# Side-chain swaps in a minibinder against a Butyrivibrio stage 0 sporulation protein A homolog

Target sequence: MRVINLEDEPIKHRKICNELEKVRIKEDDIDWVTNLEDGIEKIREAIESGKPYDIAVTDMYYPERPGSGDAPSGEVFISKMKEFGIDIPIILISSQNLRVPGILGTVYFLENSDWEDDLQMLVRKIQ

Starting binder sequence: MEEIRRKARELLGKFLSDVKEVGREVAENPSPAAIRFLPNFVRASFEVYTNKLAHHVRQVEERLNQ

Co-folded model of the target and the binder:
């Protein structure tokens, strides 16, 4: 199972990878991007190469471009995937428990939340 | 200038803290995958914090040019 993680906080990325390993997703099958442009580019390249990602995990806030400021790129990412007709499952990581239509689900990522179990549960739904 | 120096120190501190935390994690539960992961983590993390500093410098430059 190929995963792309759109995340600009290194420790958060590591924690997400550790949880994905618990649901049998190897680290070698996880691509890390730290801005929106790189994420969209990699997803398009994966489709063109015939090896699309099976799931996208996106944070809510990260730069749109390398060196740009923090932005609500997770929301823009979801909108662009719909606009481009790309139908891979999306998991949104957020400090707010948001319900977003059309995605697999939102993981509430806050201190003392059950975000680990929530992430694992969403991934198991598509395995 | 003092603002930029302070920001650089802050970001370097975060970088070193992240590397220390992951390094400790790998040392406690070593595996071939974890050992292979660490250099890639360090490189990508350094890039993240370098990009954040570049953004901050650009914002300071914009304020000085007003």

The target was a stage 0 sporulation protein A homolog from an unclassified Butyrivibrio. The site spanned a target helix bearing Pro10, Ile11, Arg14 and Asn18, the strand residue Trp32, and loops carrying Asp8, Glu27, Asp28, Thr34 and Gly67 to Gly69. The 66-residue binder laid its helix 1 against the target helix, while its helix 2 reached across that helix, the strand and the loops.

All structures and binding outcomes described here were computed, not measured. Each design was built on the best binder so far, called the template, and compared with it. The starting binder was the first template.

## Design 1: Glu21Tyr/Glu25Leu/Tyr49Ile

With Glu21Tyr/Glu25Leu/Tyr49Ile, the binder was predicted to rank below the template. On helix 1, Tyr21 still lay against target Ile11, but Leu25 traded a salt bridge to target Arg14 and a hydrogen bond to target Asn18 for simple packing against the arginine. On helix 2, Ile49 lost the tyrosine's contact with target Pro10.

Elsewhere, binder Lys52 lost its salt bridge to target Asp8, while binder Lys14 and Phe37 picked up target Glu9 and His13, respectively. The losses probably outweighed the gains, although no swap was isolated.

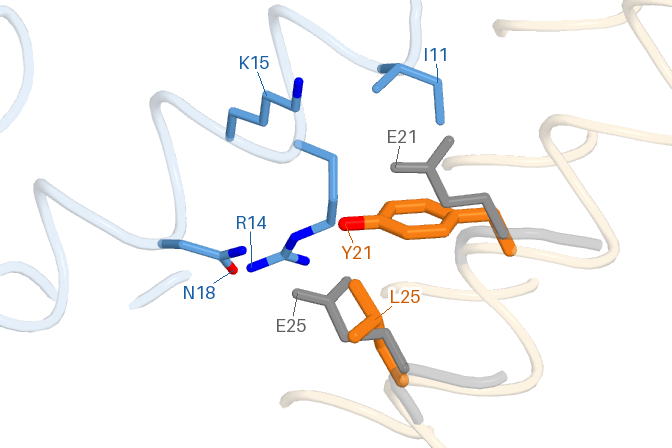
Glu25Leu and Glu21Tyr near target Ile11, Arg14, Lys15 and Asn18, with old side chains in gray, new ones in orange and target residues in blue. In every panel, a dashed line is a polar contact in that particular model; the discussion ignores those that don't recur across predictions.

## Design 2: Val22Pro/Val48Ala/Arg58Ile

Variant Val22Pro/Val48Ala/Arg58Ile had far lower predicted affinity than the template and could not be placed reliably on the target. In the template, Val22 had rested against target Arg14 and Val48 against target Thr34, while Arg58 had hydrogen-bonded to the backbone of target Gly67. Proline lacks the amide hydrogen that a helix needs, so disruption of helix 1 was one plausible cause.

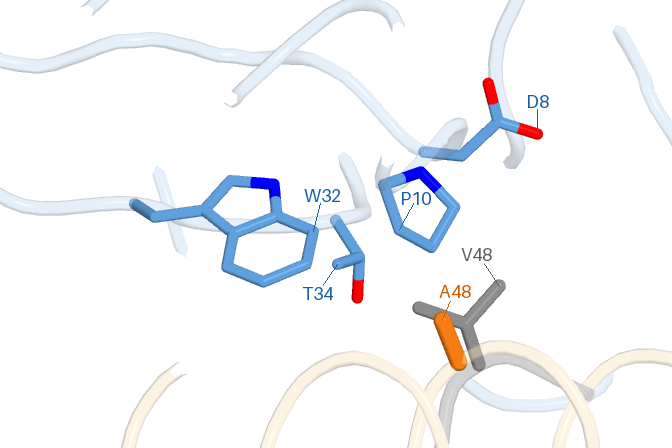
Val48Ala with target Asp8, Pro10, Trp32 and Thr34.

## Design 3: Phe37Ala

The modelled effect of Phe37Ala on binding was neutral, and the template was kept. On helix 2, the ring had covered target Arg14 and Glu27, whereas alanine reached only Glu27. Binder His55 also lost its hydrogen bond to the backbone of target Gly69. Despite its size, the ring appeared to contribute little in this template.

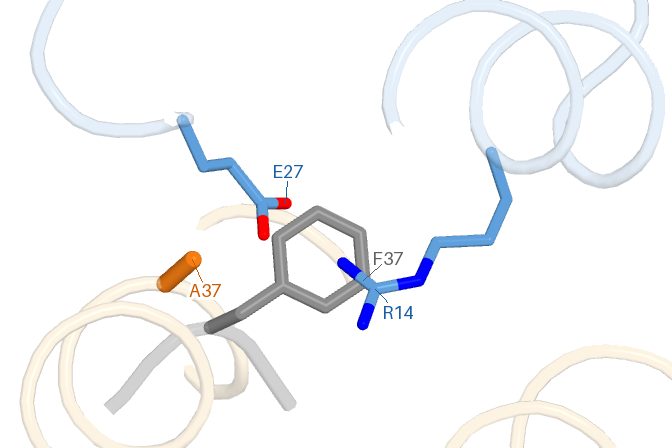
Phe37Ala beside target Arg14 and Glu27.

## Design 4: His55Phe

The His55Phe variant was evaluated and predicted to be inconsequential, so it was not adopted. His55, late in helix 2, had lain along target Gly67 to Gly69 and hydrogen-bonded to both glycine backbones. Phenylalanine could not form those bonds but still touched target Ser68 and Gly69, suggesting that ring packing was enough here.

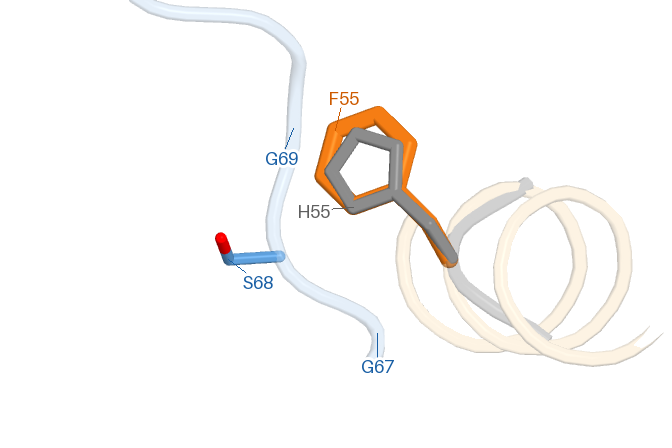
His55Phe with target Gly67, Ser68 and Gly69.

## Design 5: Tyr49His

With Tyr49His, the binder was expected to rank below the template. The tyrosine on helix 2 had sat against target Pro10, which the smaller, more polar histidine only grazed. Aromatic faces often stack well on proline, and this single swap suggested that the fuller contact mattered.

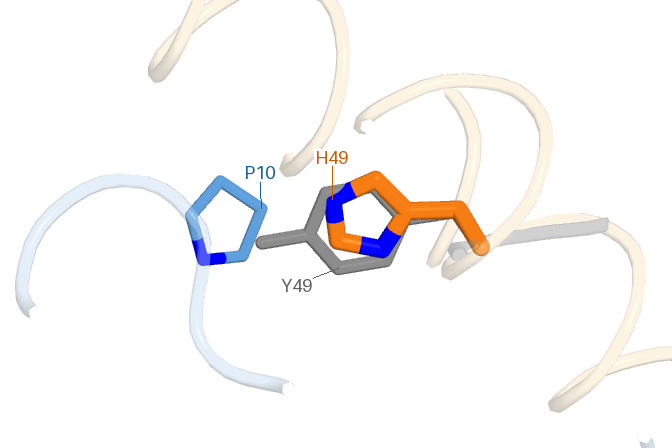
Tyr49His next to target Pro10.

## Design 6: Arg58Lys

Variant Arg58Lys was similar to the template in computed affinity and was not carried forward. Lysine preserved the positive charge near the end of helix 2, but lost the hydrogen bond to the backbone of target Gly67 and found no lasting partner. That bond seemed dispensable, perhaps because water could replace it.

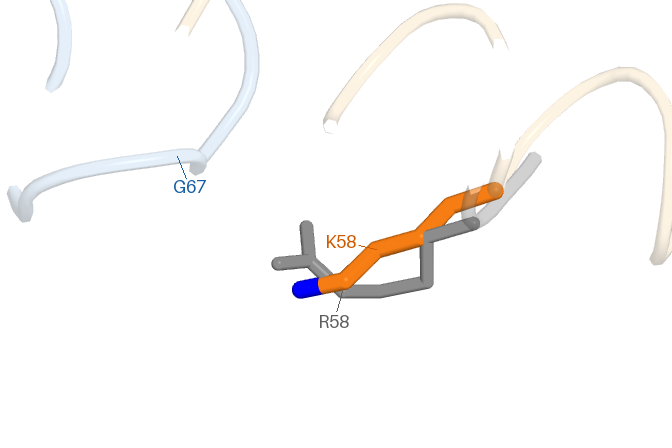
Arg58Lys near target Gly67.

## Design 7: Glu25Ala/Phe37Val/Arg58Met

The predicted effect of Glu25Ala/Phe37Val/Arg58Met on binding was detrimental. Ala25 gave up the polar links to target Arg14 and Asn18, and Met58 lost target Gly67. Val37 still touched target Arg14 and Glu27, and binder Phe41 gained contact with that arginine. Since single swaps at binder positions 37 and 58 had been tolerated, removal of the Glu25 carboxylate was the likeliest cause, though it was not tested alone.

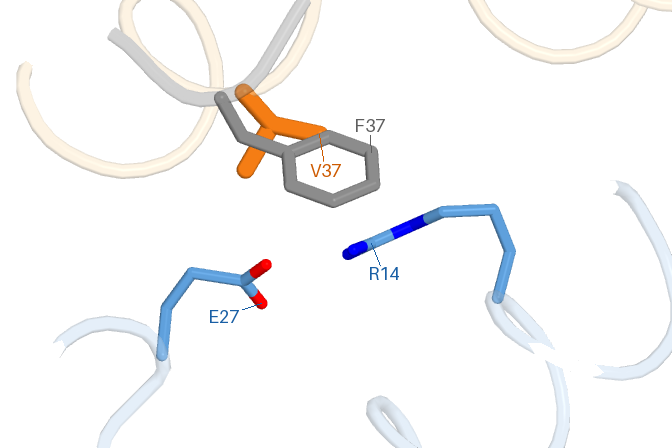
Phe37Val with target Arg14 and Glu27.

## Design 8: Ala44Val

For the Ala44Val variant, the computed verdict was beneficial, and it became the template. This helix 2 position lay against target Trp32 both before and after the swap. With the partner unchanged, the gain probably came from valine's extra methyl groups covering more of the broad, mostly nonpolar indole ring.

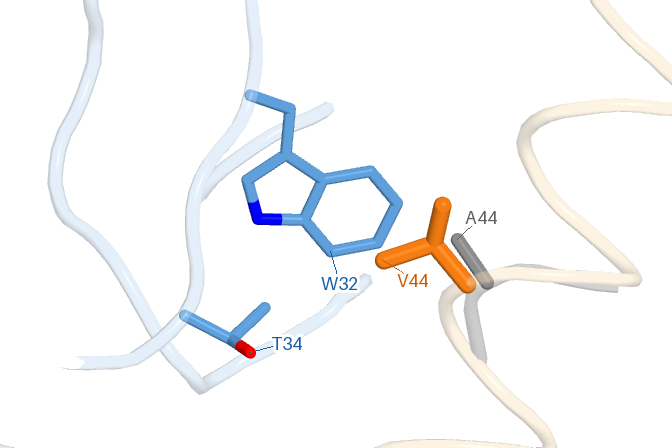
Ala44Val beside target Trp32 and Thr34.

## Design 9: Val26Glu/Tyr49Trp/His55Asp

With Val26Glu/Tyr49Trp/His55Asp, the binder was predicted to rank far below the new template. Glu26 on helix 1 formed a salt bridge with target Arg14, which valine had only brushed, but Trp49 lost hold of target Pro10. Asp55 kept a hydrogen bond to the backbone of target Gly69, while its packing shrank to target Ser68 alone. The added ion pair apparently could not offset the lost ring contacts, although each swap's share was unresolved.

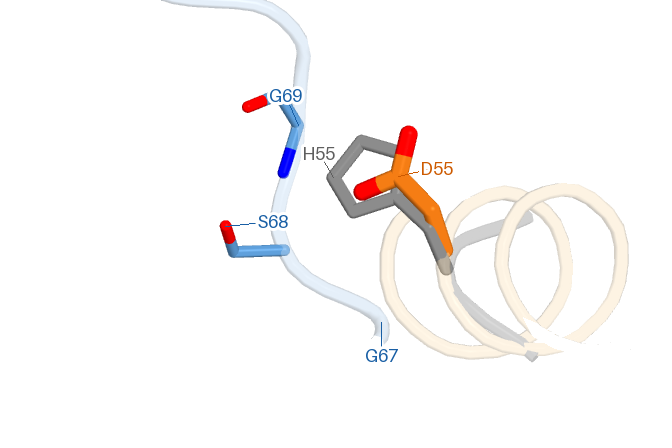
His55Asp with target Gly67, Ser68 and Gly69.

## Design 10: Glu25Tyr/Tyr49Ile/Arg58Tyr

Variant Glu25Tyr/Tyr49Ile/Arg58Tyr had lower modelled affinity than the template. Tyr25 lost the salt bridge to target Arg14 and scarcely reached target Asn18. Ile49 and Tyr58 lost target Pro10 and Gly67, respectively. Binder Lys52 switched from target Asp8 to Glu9, which binder Lys14 also engaged. As in design 1, new pairing with Glu9 did not seem to repay the loss of binder Glu25 and Tyr49.

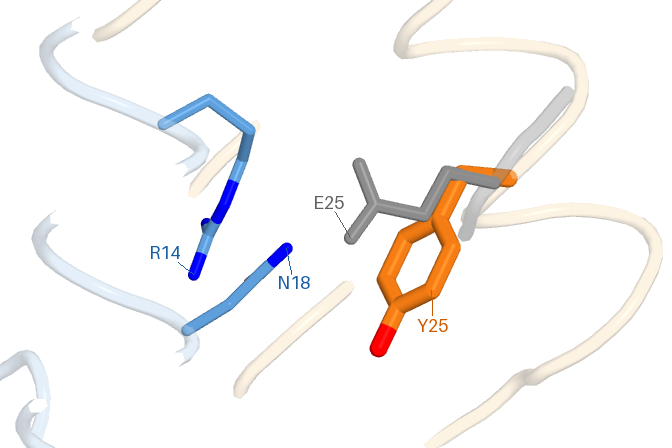
Glu25Tyr near target Arg14 and Asn18.

## Design 11: Val44Ser

The computed effect of Val44Ser on binding was detrimental. Serine still touched target Trp32, but offered a small polar group where valine had offered a branched hydrocarbon. Together with design 8, this suggested that the amount of nonpolar surface against the indole mattered more than contact alone.

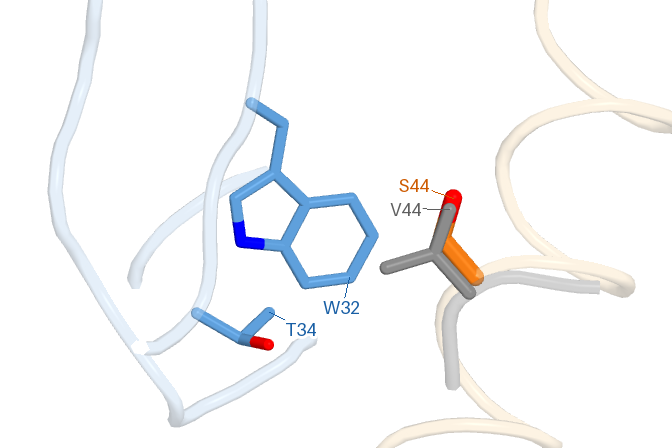
Val44Ser beside target Trp32 and Thr34.

## Design 12: His55Phe

His55Phe was evaluated on the Val44 template and was predicted to be inconsequential, so histidine stayed. Here His55 had touched target Ser68 and Gly69 and hydrogen-bonded to the latter's backbone. Phenylalanine dropped that bond but extended its packing to target Gly67, apparently an even exchange.

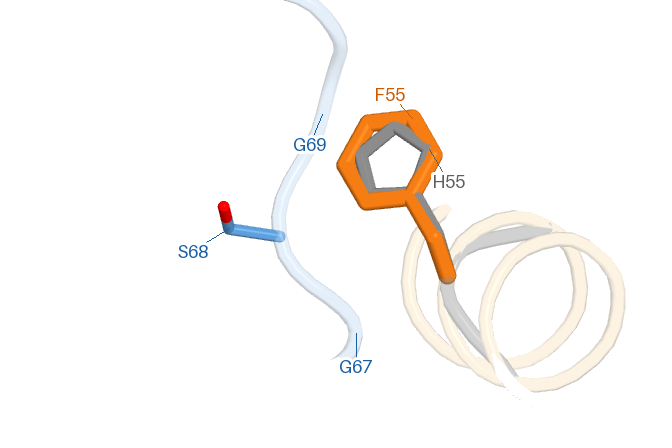
His55Phe alongside target Gly67, Ser68 and Gly69.

## Design 13: Glu21Ile/Pro39Ala/His55Tyr

With Glu21Ile/Pro39Ala/His55Tyr, the binder was predicted to rank above the template, and all three swaps were carried forward. Ile21 kept the contact with target Ile11, now as a nonpolar pair. Tyr55 lay on target Ser68 and Gly69 without histidine's hydrogen bond, and binder Phe37 gained contact with target Cys17.

Binder position 39 had no stable target partner before or after, but replacing proline with alanine may have steadied helix 2. Better hydrophobic matching at position 21 or the larger ring at 55 could also have helped, and the design did not separate these explanations.

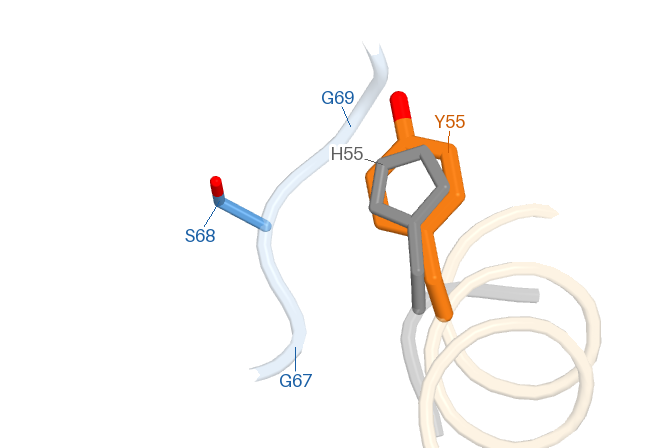
His55Tyr with target Gly67, Ser68 and Gly69.

## Design 14: Glu47Gln

Variant Glu47Gln had about the same predicted affinity as the template and was not adopted. Neither side chain at this helix 2 position engaged the target consistently, which probably explained why removing the charge mattered little.

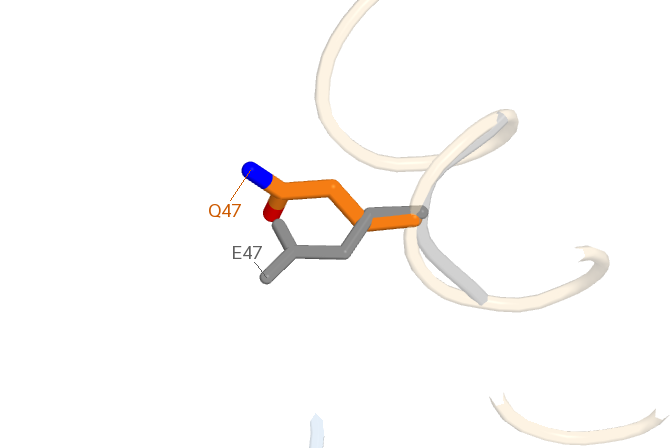
Glu47Gln, with no target residue near enough to be drawn.

## Design 15: Ala33Lys/Phe41Tyr/Asn51Asp

The modelled effect of Ala33Lys/Phe41Tyr/Asn51Asp, all on helix 2, was strongly detrimental to binding. Ala33 had only skimmed target Glu27 and Asp28. Lysine formed a salt bridge with that aspartate but also approached the positive charge of target Lys26. Tyr41 kept the packing against target Pro10 and Trp32 and added hydrogen bonds to the target backbone at Pro10 and Ile11. Asp51 still touched target Gly67, while binder Phe37 lost target Cys17.

Charge repulsion, or the cost of stripping water from the new polar groups, may have outweighed the added bonds. The contacts alone did not explain so large a drop.

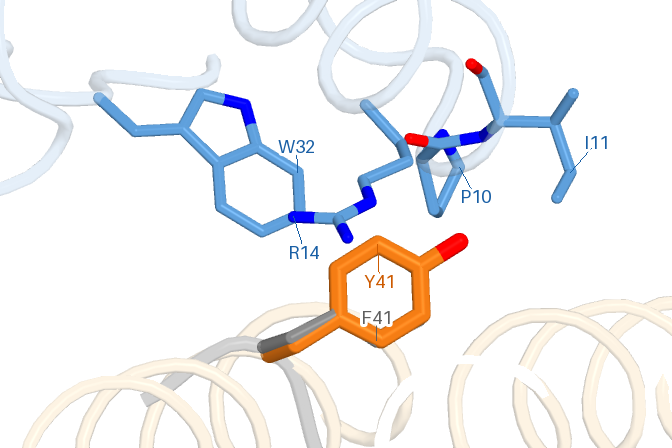
Phe41Tyr among target Pro10, Ile11, Arg14 and Trp32.

## Design 16: Arg36Asp/Phe41Val/Arg58Met

For Arg36Asp/Phe41Val/Arg58Met, the computed verdict was severely detrimental, and no dependable bound arrangement emerged. On the template's helix 2, Arg36 had paired with target Asp28, Phe41 had spanned target Pro10 and Trp32, and Arg58 had bonded to target Gly67. Placing an acid opposite an acid and shrinking a central hydrophobic side chain were both plausible causes.

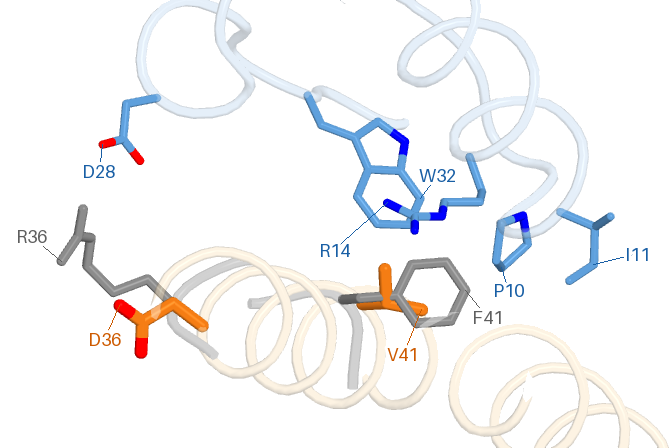
Phe41Val and Arg36Asp with target Pro10, Ile11, Arg14, Asp28 and Trp32.

## Design 17: Asp18Asn/Phe37Leu/Asn51Gly

With Asp18Asn/Phe37Leu/Asn51Gly, the binder was expected to rank far below the template. Asn18 on the binder's helix 1 stayed against target Ile11. Leu37 retained target Arg14 and Glu27 but lost His13 and Cys17, Gly51 lost target Gly67, and binder Phe41 gained target Arg14. Thinner packing, a helix-loosening glycine or the missing negative charge could each have contributed. The earlier tolerance of Phe37Ala cautioned against blaming leucine alone.

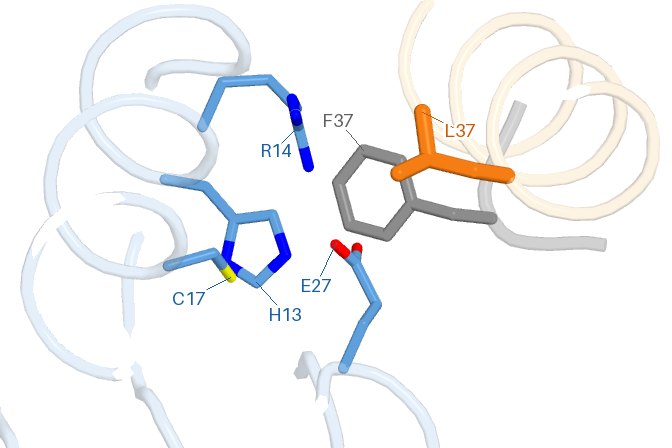
Phe37Leu with target His13, Arg14, Cys17 and Glu27.

## Final design: Glu21Ile/Pro39Ala/Ala44Val/His55Tyr

Design 13 was the best overall. It was predicted to bind far better than the starting binder, and its interface was modelled with confidence.

Final binder sequence: MEEIRRKARELLGKFLSDVKIVGREVAENPSPAAIRFLANFVRVSFEVYTNKLAYHVRQVEERLNQ

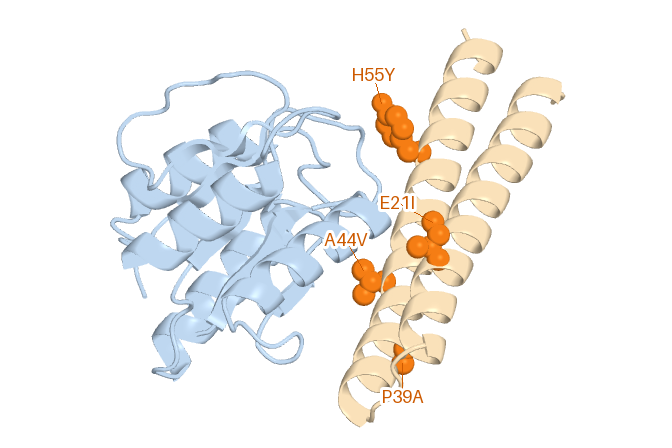
The whole final complex, with the target in pale blue, the binder in pale orange and side chains that differ from the start as orange spheres.

## What the predictions favored for this target

The predictions favored a largely nonpolar binder face over target Pro10 and Trp32. The clearest evidence came from single swaps: valine beat alanine and serine at binder position 44, and tyrosine beat histidine at 49, where isoleucine and tryptophan also failed to keep the proline contact. Binder Phe41, Ser45 and Val48 completed this face, with Asp18 and Ile21 against target Ile11, and Val22 and Phe37 against target Arg14.

Around it, the favored designs kept complementary charges: binder Glu25 with target Arg14, binder Arg36 with target Asp28, and binder Lys52 with target Asp8. Support for these came only from combined swaps, as did support for Ile21, Ala39 and Tyr55. The target loop at Ser68 and Gly69 accepted several aromatic rings at binder position 55, while positions 47 and 58 tolerated conservative swaps.

The predictions argued against a small polar residue at binder position 44 and against replacing Tyr49. More tentatively, they disfavored proline or glycine within the helices, shrinking Phe41, removing the acid at 25, and placing like charges near target Lys26 or Asp28. Added salt bridges and hydrogen bonds were no guarantee of better predicted binding.